# A nanobody against a predicted ester cyclase from Bacteroidota

Target sequence: MTHKTVIASSAKEIVLSCVKAINEQDFKIARTFVDDDMQFIGVMGSRDGAQAYFDDMEKMKLKYDVKKAIAEGDDVCLLYDLQISGKTIFGCGWYHVEDEKITSLKVIFDPRPLL

Starting nanobody, numbered sequentially rather than by an antibody scheme: EVQLVESGGGVVQPGGSLRLSCAASGFAIRDSILYWYRQAAGIERELIARISSGGRTVYVDSVKGRFTISRDNSENTMYLQMNSLRAEDTGLYYCAADVLWEGSDQPETYWGQGTLVTVSS

Co-folded model of the target and the binder:
């Protein structure tokens, strides 16, 4: 039995490779997958633009353990565990991709373990 | 069995050119994001160029206008054309691929062993 590759949607490959770069703390590479005007909507606050988002990501140094990636067209939903301050938090991110760049990200998670 | 094999490295004078190849086996490159990295002595490995499955390219500023990444899906091979080489370009050059296997939700990254490029007088 030989393994076959999946013809992944352009959006799915972009999002998964961006998250992989973030996990490796290669923020210069991760930034190249993101549109300059990306809109981030988080549970604890929002950020306008890729620079503001990555300023936070470089400080937080999150590690994503992706459990499921589901794509439909240019939208990608990631289900994952995050390691934050010695805790594991389950979350979901909804990414939108245009022209092979992430243009928006909305995240949902239970914030109570962090409060 | 997945393999990435780089070739084309060597010694070249400043201002010279080299063309690197990355031959892939065990998967079809047409479905993968492909990368060139380099590592100079004492420095972390750094991305220099990326090409998506759709053909969109990204370059770091230090190589823009001098290096060109390309892919030939029919030959299952990626290339890096390096022009106007400088001493700072000396290093070990790696190719890499993000491969998403059927039944997986996470890509696996495969690396070549590297090919040495030396730019000196």
């Amino acid at each position: 039995m030989t393994h076959k590759t999946v013809i992944a949607s352009s959006a799915k490959e972009i999002v998964l490779s961006c998250v992989k770069a973030i996990n490796e703390q290669d923020f210069k590479i991760a930034r190249t997958f993101v549109d300059d005007d990306m809109q981030f909507i988080g549970v604890m606050g929002s950020r306008d633009g890729a620079q503001a988002y990555f300023d936070d990501m470089e400080k937080m140094k999150l590690k994503y353990d992706v459990k499921k990636a589901i794509a439909e067209g240019d939208d990608v939903c990631l289900l994952y565990d995050l390691q934050i301050s010695g805790k594991t938090i389950f979350g979901c991110g909804w990414y939108h991709v245009e022209d092979e760049k992430i243009t928006s990200l909305k995240v949902i998670f239970d914030p109570r373990p962090l409060l | 069995e997945v393999q990435l094999v780089e070739s084309g490295g060597g010694v070249v004078q400043p201002g010279g050119s080299l063309r690197l190849s990355c031959a892939a086996s065990g998967f079809a490159i047409r479905d993968s994001i492909l990368y060139w990295y380099r590592q100079a002595a004492g420095i972390e490995r750094e991305l220099i160029a990326r090409i998506s499955s759709g053909g969109r390219t990204v370059y770091v500023d230090s190589v823009k206008g001098r290096f060109t990444i390309s892919r030939d899906n029919s030959e299952n091979t990626m290339y890096l054309q390096m022009n106007s080489l400088r001493a700072e370009d000396t290093g070990l050059y790696y190719c890499a691929a993000d491969v998403l296997w059927e039944g997986s939700d996470q890509p696996e990254t495969y690396w070549g062993q590297g090919t040495l490029v030396t730019v000196s007088s």

All structures here are modelled, and the effects on binding are estimates that no experiment has tested.

## The target's helices and Glu100 loop

The first variant, Thr109→Phe in the binder's CDR3, ranks worse than the starting design. Thr109 hydrogen-bonds to Lys20 on a target helix, and a phenyl ring has no way to make that bond. The variant cannot be placed reliably on the target, so the missing hydroxyl and the added bulk are only possible causes.

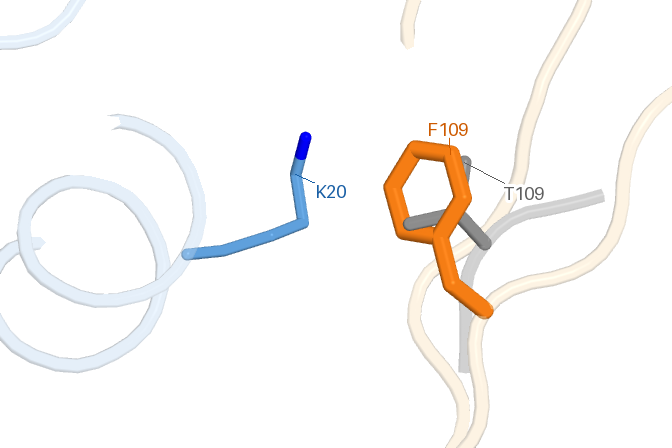
Thr109→Phe beside target Lys20, with the old side chain in gray, the new one in orange and the target in blue. Dashes in these pictures mark polar contacts in a single prediction; the text follows the consensus of the predictions, so the two can differ.

Asp98→Gln, also in CDR3, ranks about level with the start and is not kept. Glutamine preserves the aspartate's hydrogen bond to target Ser17, which suggests that this spot needs a polar partner more than a negative charge. Elsewhere, binder Arg56 gains a salt bridge to target Asp99, while the backbone of binder Ser53 loses its bond to target Glu13.

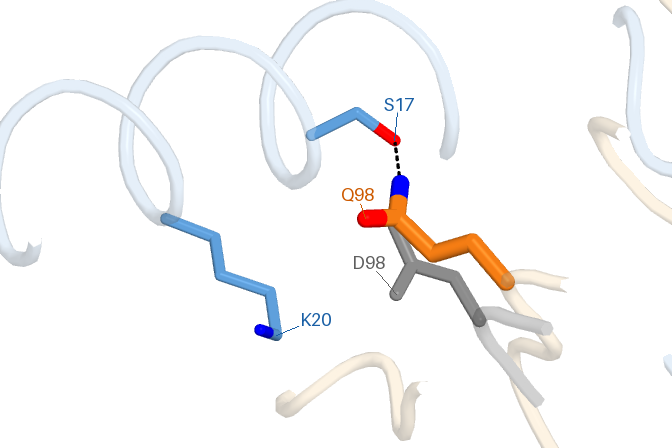
Asp98→Gln with target Ser17 and Lys20.

In CDR2, Ser52→Tyr makes the design rank worse. The small serine hydrogen-bonds to Glu100 in a target loop. With tyrosine there is no dependable model of the complex, perhaps because a large ring does not fit where CDR2 meets the target.

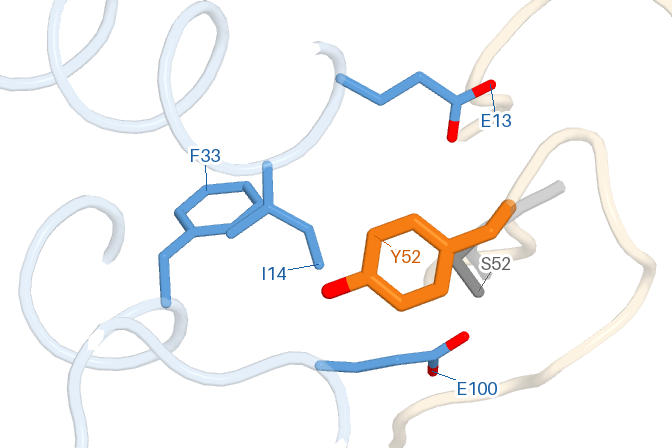
Ser52→Tyr among target Glu13, Ile14, Phe33 and Glu100.

The CDR1 edit Ile33→Lys ranks worse, leaving the starting design as the current lead. Binder Ile33 rests against target Glu13 and Phe33, spanning neighboring helices. Lysine could in principle pair with the glutamate, but no convincing binding arrangement emerges. A branched hydrocarbon probably suits the surface beside the aromatic ring better than a flexible, charged chain.

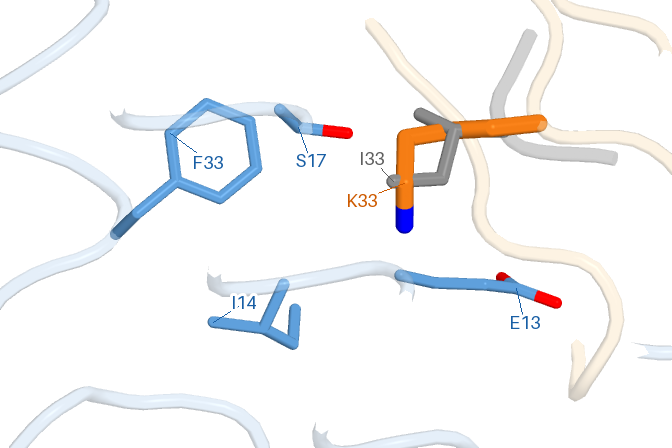
Ile33→Lys with target Glu13, Ile14, Ser17 and Phe33.

Arg56→Ser/Val58→Ile, a pair of CDR2 edits, ranks better and becomes the current lead. Arg56 lies against target Glu100 and hydrogen-bonds to the backbone of target Asp99, whereas the shorter serine bonds to Glu100 itself. Ile58 keeps valine's contact with target Thr32 and offers a larger nonpolar surface. Contacts also shift farther away, including the loss of a backbone bond between binder Leu100 and target Val6. This variant alone cannot show which edit supplies the gain.

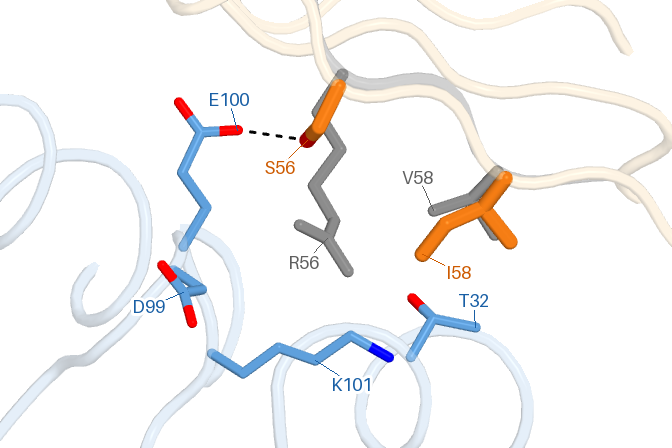
Arg56→Ser/Val58→Ile with target Thr32, Asp99, Glu100 and Lys101.

## The CDR3 rim and the CDR2 face

With Phe27→Ile/Gln106→Ser, the ranking is essentially unchanged, and neither edit is carried forward. Position 27 in CDR1 has no lasting contact with the target as either residue. Gln106 in CDR3 hydrogen-bonds to target Asp65 and the backbone of Val66, and serine gives up those bonds. They appear dispensable, although the other edit or a new contact between binder Trp101 and target Thr5 could mask a cost.

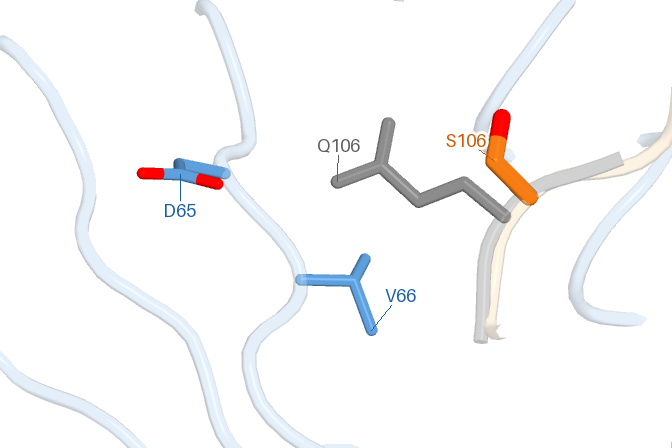
Gln106→Ser beside target Asp65 and Val66.

Arg50→Phe in CDR2 ranks worse than the current lead. The arginine both hydrogen-bonds to target Thr32 and lies along Thr32 and Phe33. Phenylalanine might offer packing, but it lacks arginine's flexibility and hydrogen-bond donors. That explanation is tentative, because the variant's position on the target is uncertain.

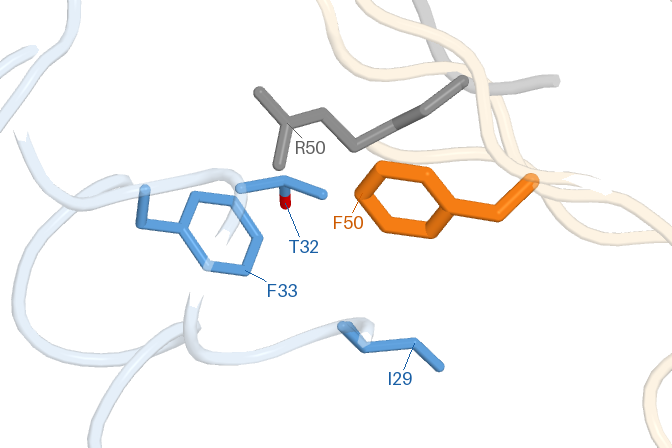
Arg50→Phe with target Ile29, Thr32 and Phe33.

Thr109→Ser in CDR3 leaves the ranking about where it is, so threonine stays. Serine retains the hydrogen bond to target Lys20, while binder Gln106 loses its bonds to target Asp65 and Val66. Taken with the phenylalanine variant, this suggests that a small hydroxyl side chain suits position 109 and that threonine's methyl group adds little.

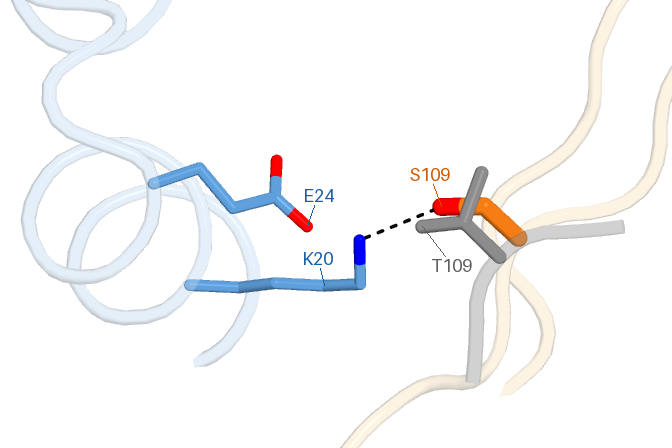
Thr109→Ser near target Lys20 and Glu24.

The CDR2 pair Ser52→Asn/Gly54→His ranks on a par with the current lead and is not adopted. Ser52 and the backbone of Gly54 originally hydrogen-bond to target Glu100. In the variant the binder shifts: Asn52 bonds to target Glu13, and His54 lies against target Ile7, Ser9 and Ser10 while bonding to the backbone of Ala8 and Ser10. Meanwhile, binder Ile33, Tyr37 and Arg50 lose contacts with the target helix that carries Ile29, Thr32 and Phe33. The gains on one side seem to be offset by losses on the other.

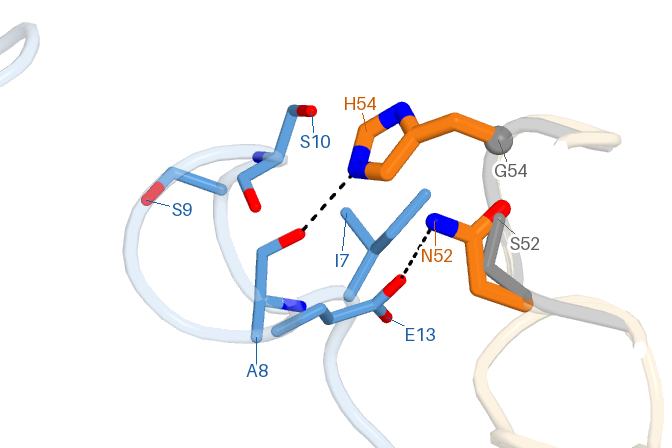
Ser52→Asn/Gly54→His, with the old binder overlaid on the new pose, beside target Ile7, Ala8, Ser9, Ser10 and Glu13.

A worse ranking follows Ile58→Lys in CDR2. Isoleucine sits against target Thr32, as valine does in the starting design, while the lysine variant yields no trustworthy complex. Plausibly the site prefers a compact nonpolar group, and a positive charge may also be unwelcome near target Lys101.

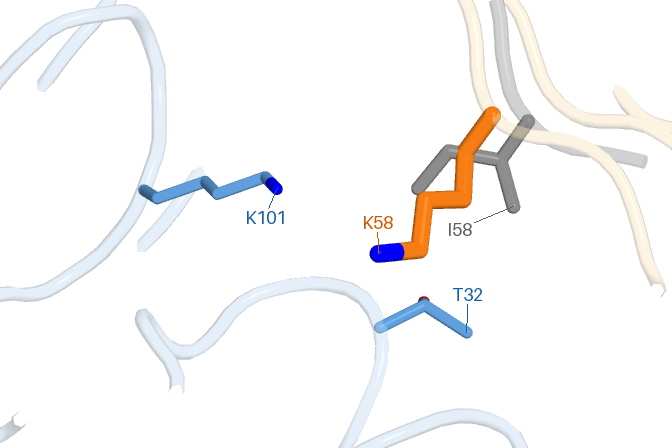
Ile58→Lys with target Thr32 and Lys101.

## The target's Val66 strand and acidic patch

Asp105→Thr in CDR3 ranks better and joins the current lead. Aspartate lies against Lys68 and Ala69 on a target strand and hydrogen-bonds to the Ala69 backbone. Threonine instead bonds to the backbone of target Val66 and nestles against Val66 and Lys68. A neutral, branched side chain may fit this stretch better, even though the nearby lysine would seem to invite an acid. Across the interface, the backbone of binder Gly55 gains a bond to target Glu100.

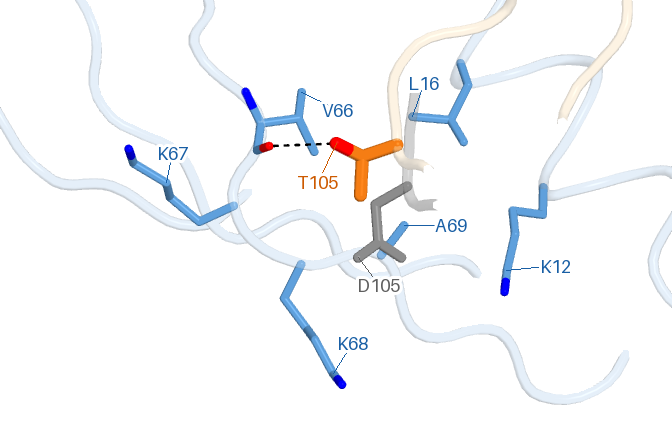
Asp105→Thr with target Lys12, Leu16, Val66, Lys67, Lys68 and Ala69.

Ser56→Arg, which restores the original CDR2 residue, ranks worse. Serine hydrogen-bonds to target Glu100 through both its side chain and its backbone. Arginine keeps the backbone bond and adds a salt bridge to target Asp99, but the side-chain bond to Glu100 disappears, as does the bond from binder Gly55. This variant isolates position 56 and suggests that close hydrogen bonding around Glu100 is worth more than the added charge pair.

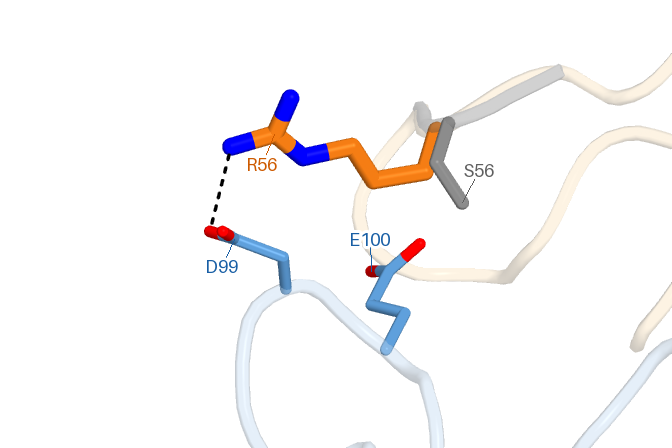
Ser56→Arg beside target Asp99 and Glu100.

With Ser53→Leu in CDR2, the design ranks better, and the edit is kept. Serine hydrogen-bonds to target Glu13. Leucine gives up that bond to lie against Ser10 and Glu13 on the target helix, and its backbone bonds to target Glu100 as that of binder Gly55 lets go. The benefit may come from fuller coverage of the helix, since even polar residues have carbon atoms for a leucine to rest on.

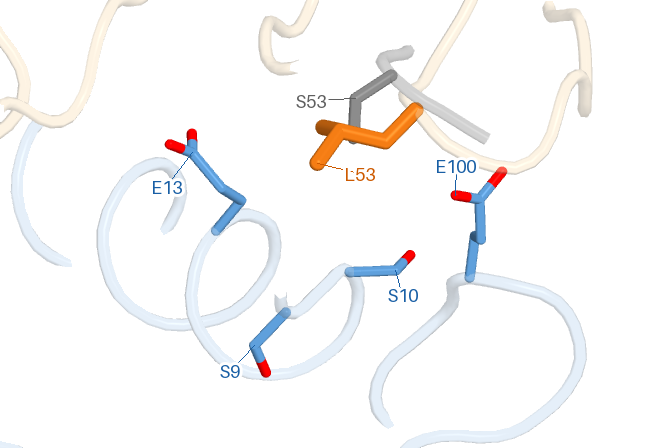
Ser53→Leu with target Ser9, Ser10, Glu13 and Glu100.

## The edges and center of the interface

Asp31→Tyr in CDR1 ranks far worse than the current lead. Aspartate only grazes target Val6, Ala8 and Glu13, whereas tyrosine settles against Thr5 and Ile7 in the target's N-terminal loop. However, binder Asp98 now sits close to the like-charged target Glu13, and binder Ser56 loses its packing against target Glu100. These indirect changes may contribute, but the contacts do not clearly explain so large a drop.

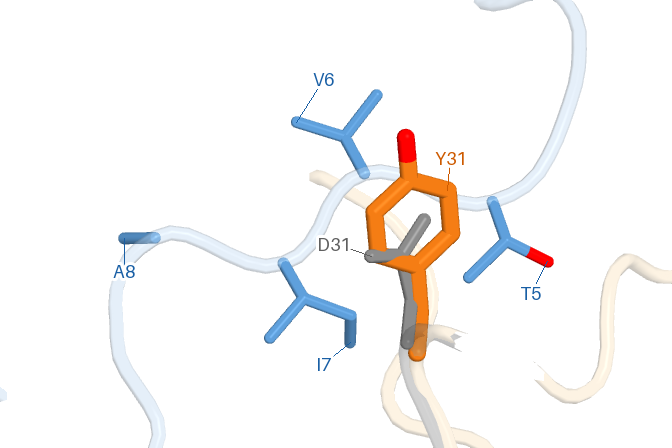
Asp31→Tyr with target Thr5, Val6, Ile7 and Ala8.

Thr105→Val in CDR3 makes little difference to the ranking, and threonine remains. Valine has nearly the same shape and keeps the contacts with target Val66 and Lys68, but it cannot hydrogen-bond to the Val66 backbone. Threonine's advantage over aspartate therefore probably comes from its branched shape or lack of charge rather than from its hydroxyl.

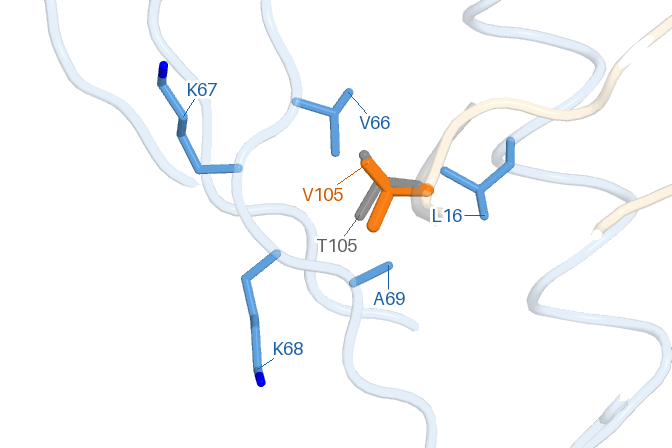
Thr105→Val with target Leu16, Val66, Lys67, Lys68 and Ala69.

The variant carrying Ile33→Thr in CDR1 ranks far worse. In the current lead, isoleucine fits against target Glu13, Ile14 and Phe33, while the smaller, more polar threonine merely brushes Glu13. The backbones of binder Leu53 and Ser56 also lose their bonds to target Glu100. Together with the lysine result, this points to a need for hydrophobic bulk here, which may also help seat CDR2.

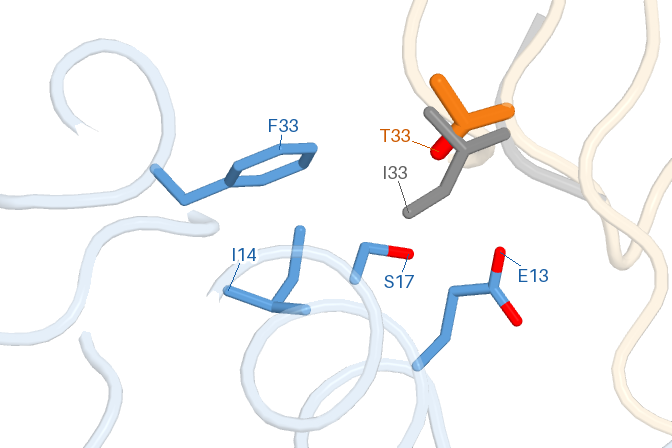
Ile33→Thr among target Glu13, Ile14, Ser17 and Phe33.

In CDR3, Asp98→Leu ranks much worse than the current lead. Leucine touches target Ser17 and Lys20 but cannot make aspartate's hydrogen bond to Ser17. The bond from binder Thr109 to target Lys20 also goes, along with the contact between binder Ile33 and target Ile14. Since glutamine is tolerated at position 98, lost hydrogen bonding is a likelier cause than lost charge.

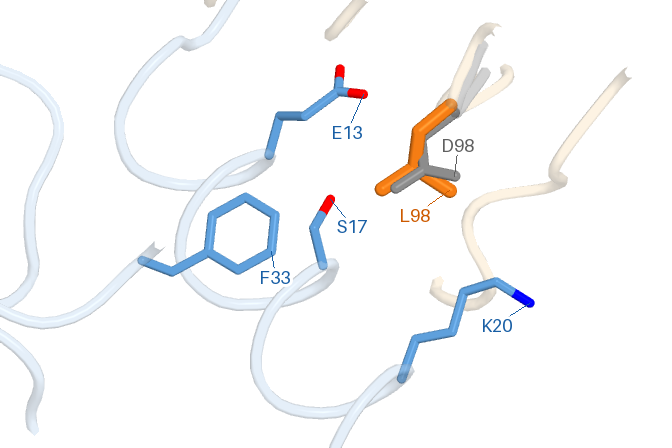
Asp98→Leu with target Glu13, Ser17, Lys20 and Phe33.

Ser52→Ala in CDR2 ranks better and is carried forward. By this stage the serine rests against target Glu100 without its earlier hydrogen bond, and alanine makes only glancing contact with target Ile14 and Glu100. Farther off, binder Trp101 gains contacts with target His3 and Thr5. The local contacts offer no clear explanation, though removing a hydroxyl that has no partner on the target may make the site easier to bury.

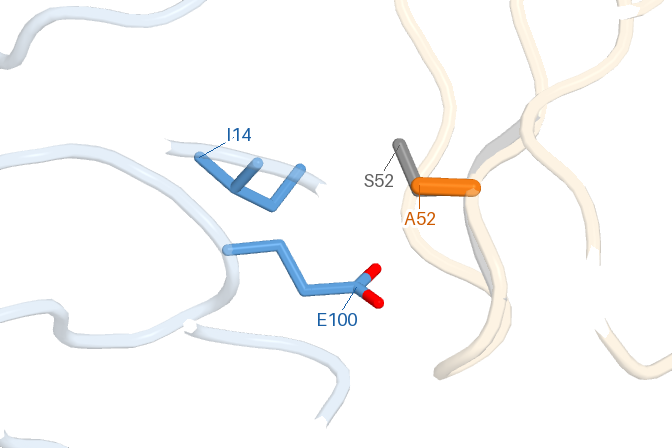
Ser52→Ala beside target Ile14 and Glu100.

## The interface as a whole

The best design overall carries Ser52→Ala/Ser53→Leu/Arg56→Ser/Val58→Ile/Asp105→Thr. It ranks far better than the start, and its interface is predicted with confidence.

Final sequence: EVQLVESGGGVVQPGGSLRLSCAASGFAIRDSILYWYRQAAGIERELIARIALGGSTIYVDSVKGRFTISRDNSENTMYLQMNSLRAEDTGLYYCAADVLWEGSTQPETYWGQGTLVTVSS

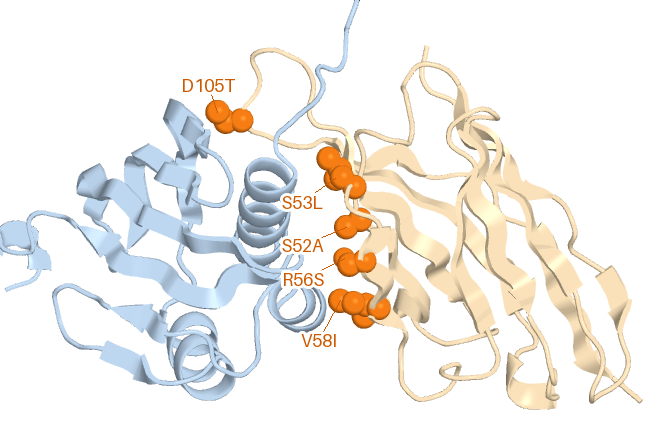
The final complex, with the target in pale blue, the binder in pale orange and the side chains that differ from the start as orange spheres.

On the target's helices, the predictions favor a hydrophobic center flanked by hydrogen bonds. Binder Ile33 covers target Glu13, Ile14 and Phe33, and binder Arg50 combines packing with bonds to target Thr32. Position 98 does best with a polar partner for target Ser17, either Asp or Gln, and position 109 with Thr or Ser for target Lys20.

In CDR2, they favor small residues around target Glu100: Ala at 52 and Ser at 56, with the loop's backbone supplying further hydrogen bonds. Aliphatic side chains flank this site, with Leu53 against target Ser10 and Glu13, and Ile58 against target Thr32 and Lys101, although Ile is never compared with Val on its own. In CDR3, a neutral, branched Thr or Val at 105 suits the target's Val66 strand. Binder Trp101 and Glu102 hold the target's N-terminal loop in the model, but no variant tests them.

The predictions argue against aromatic rings at binder positions 31, 50, 52 and 109, lysine at 33 or 58, arginine at 56, threonine at 33 and leucine at 98. They also suggest that a new contact or salt bridge is a poor trade when it disturbs the hydrogen bonds to target Ser17, Lys20 or Glu100.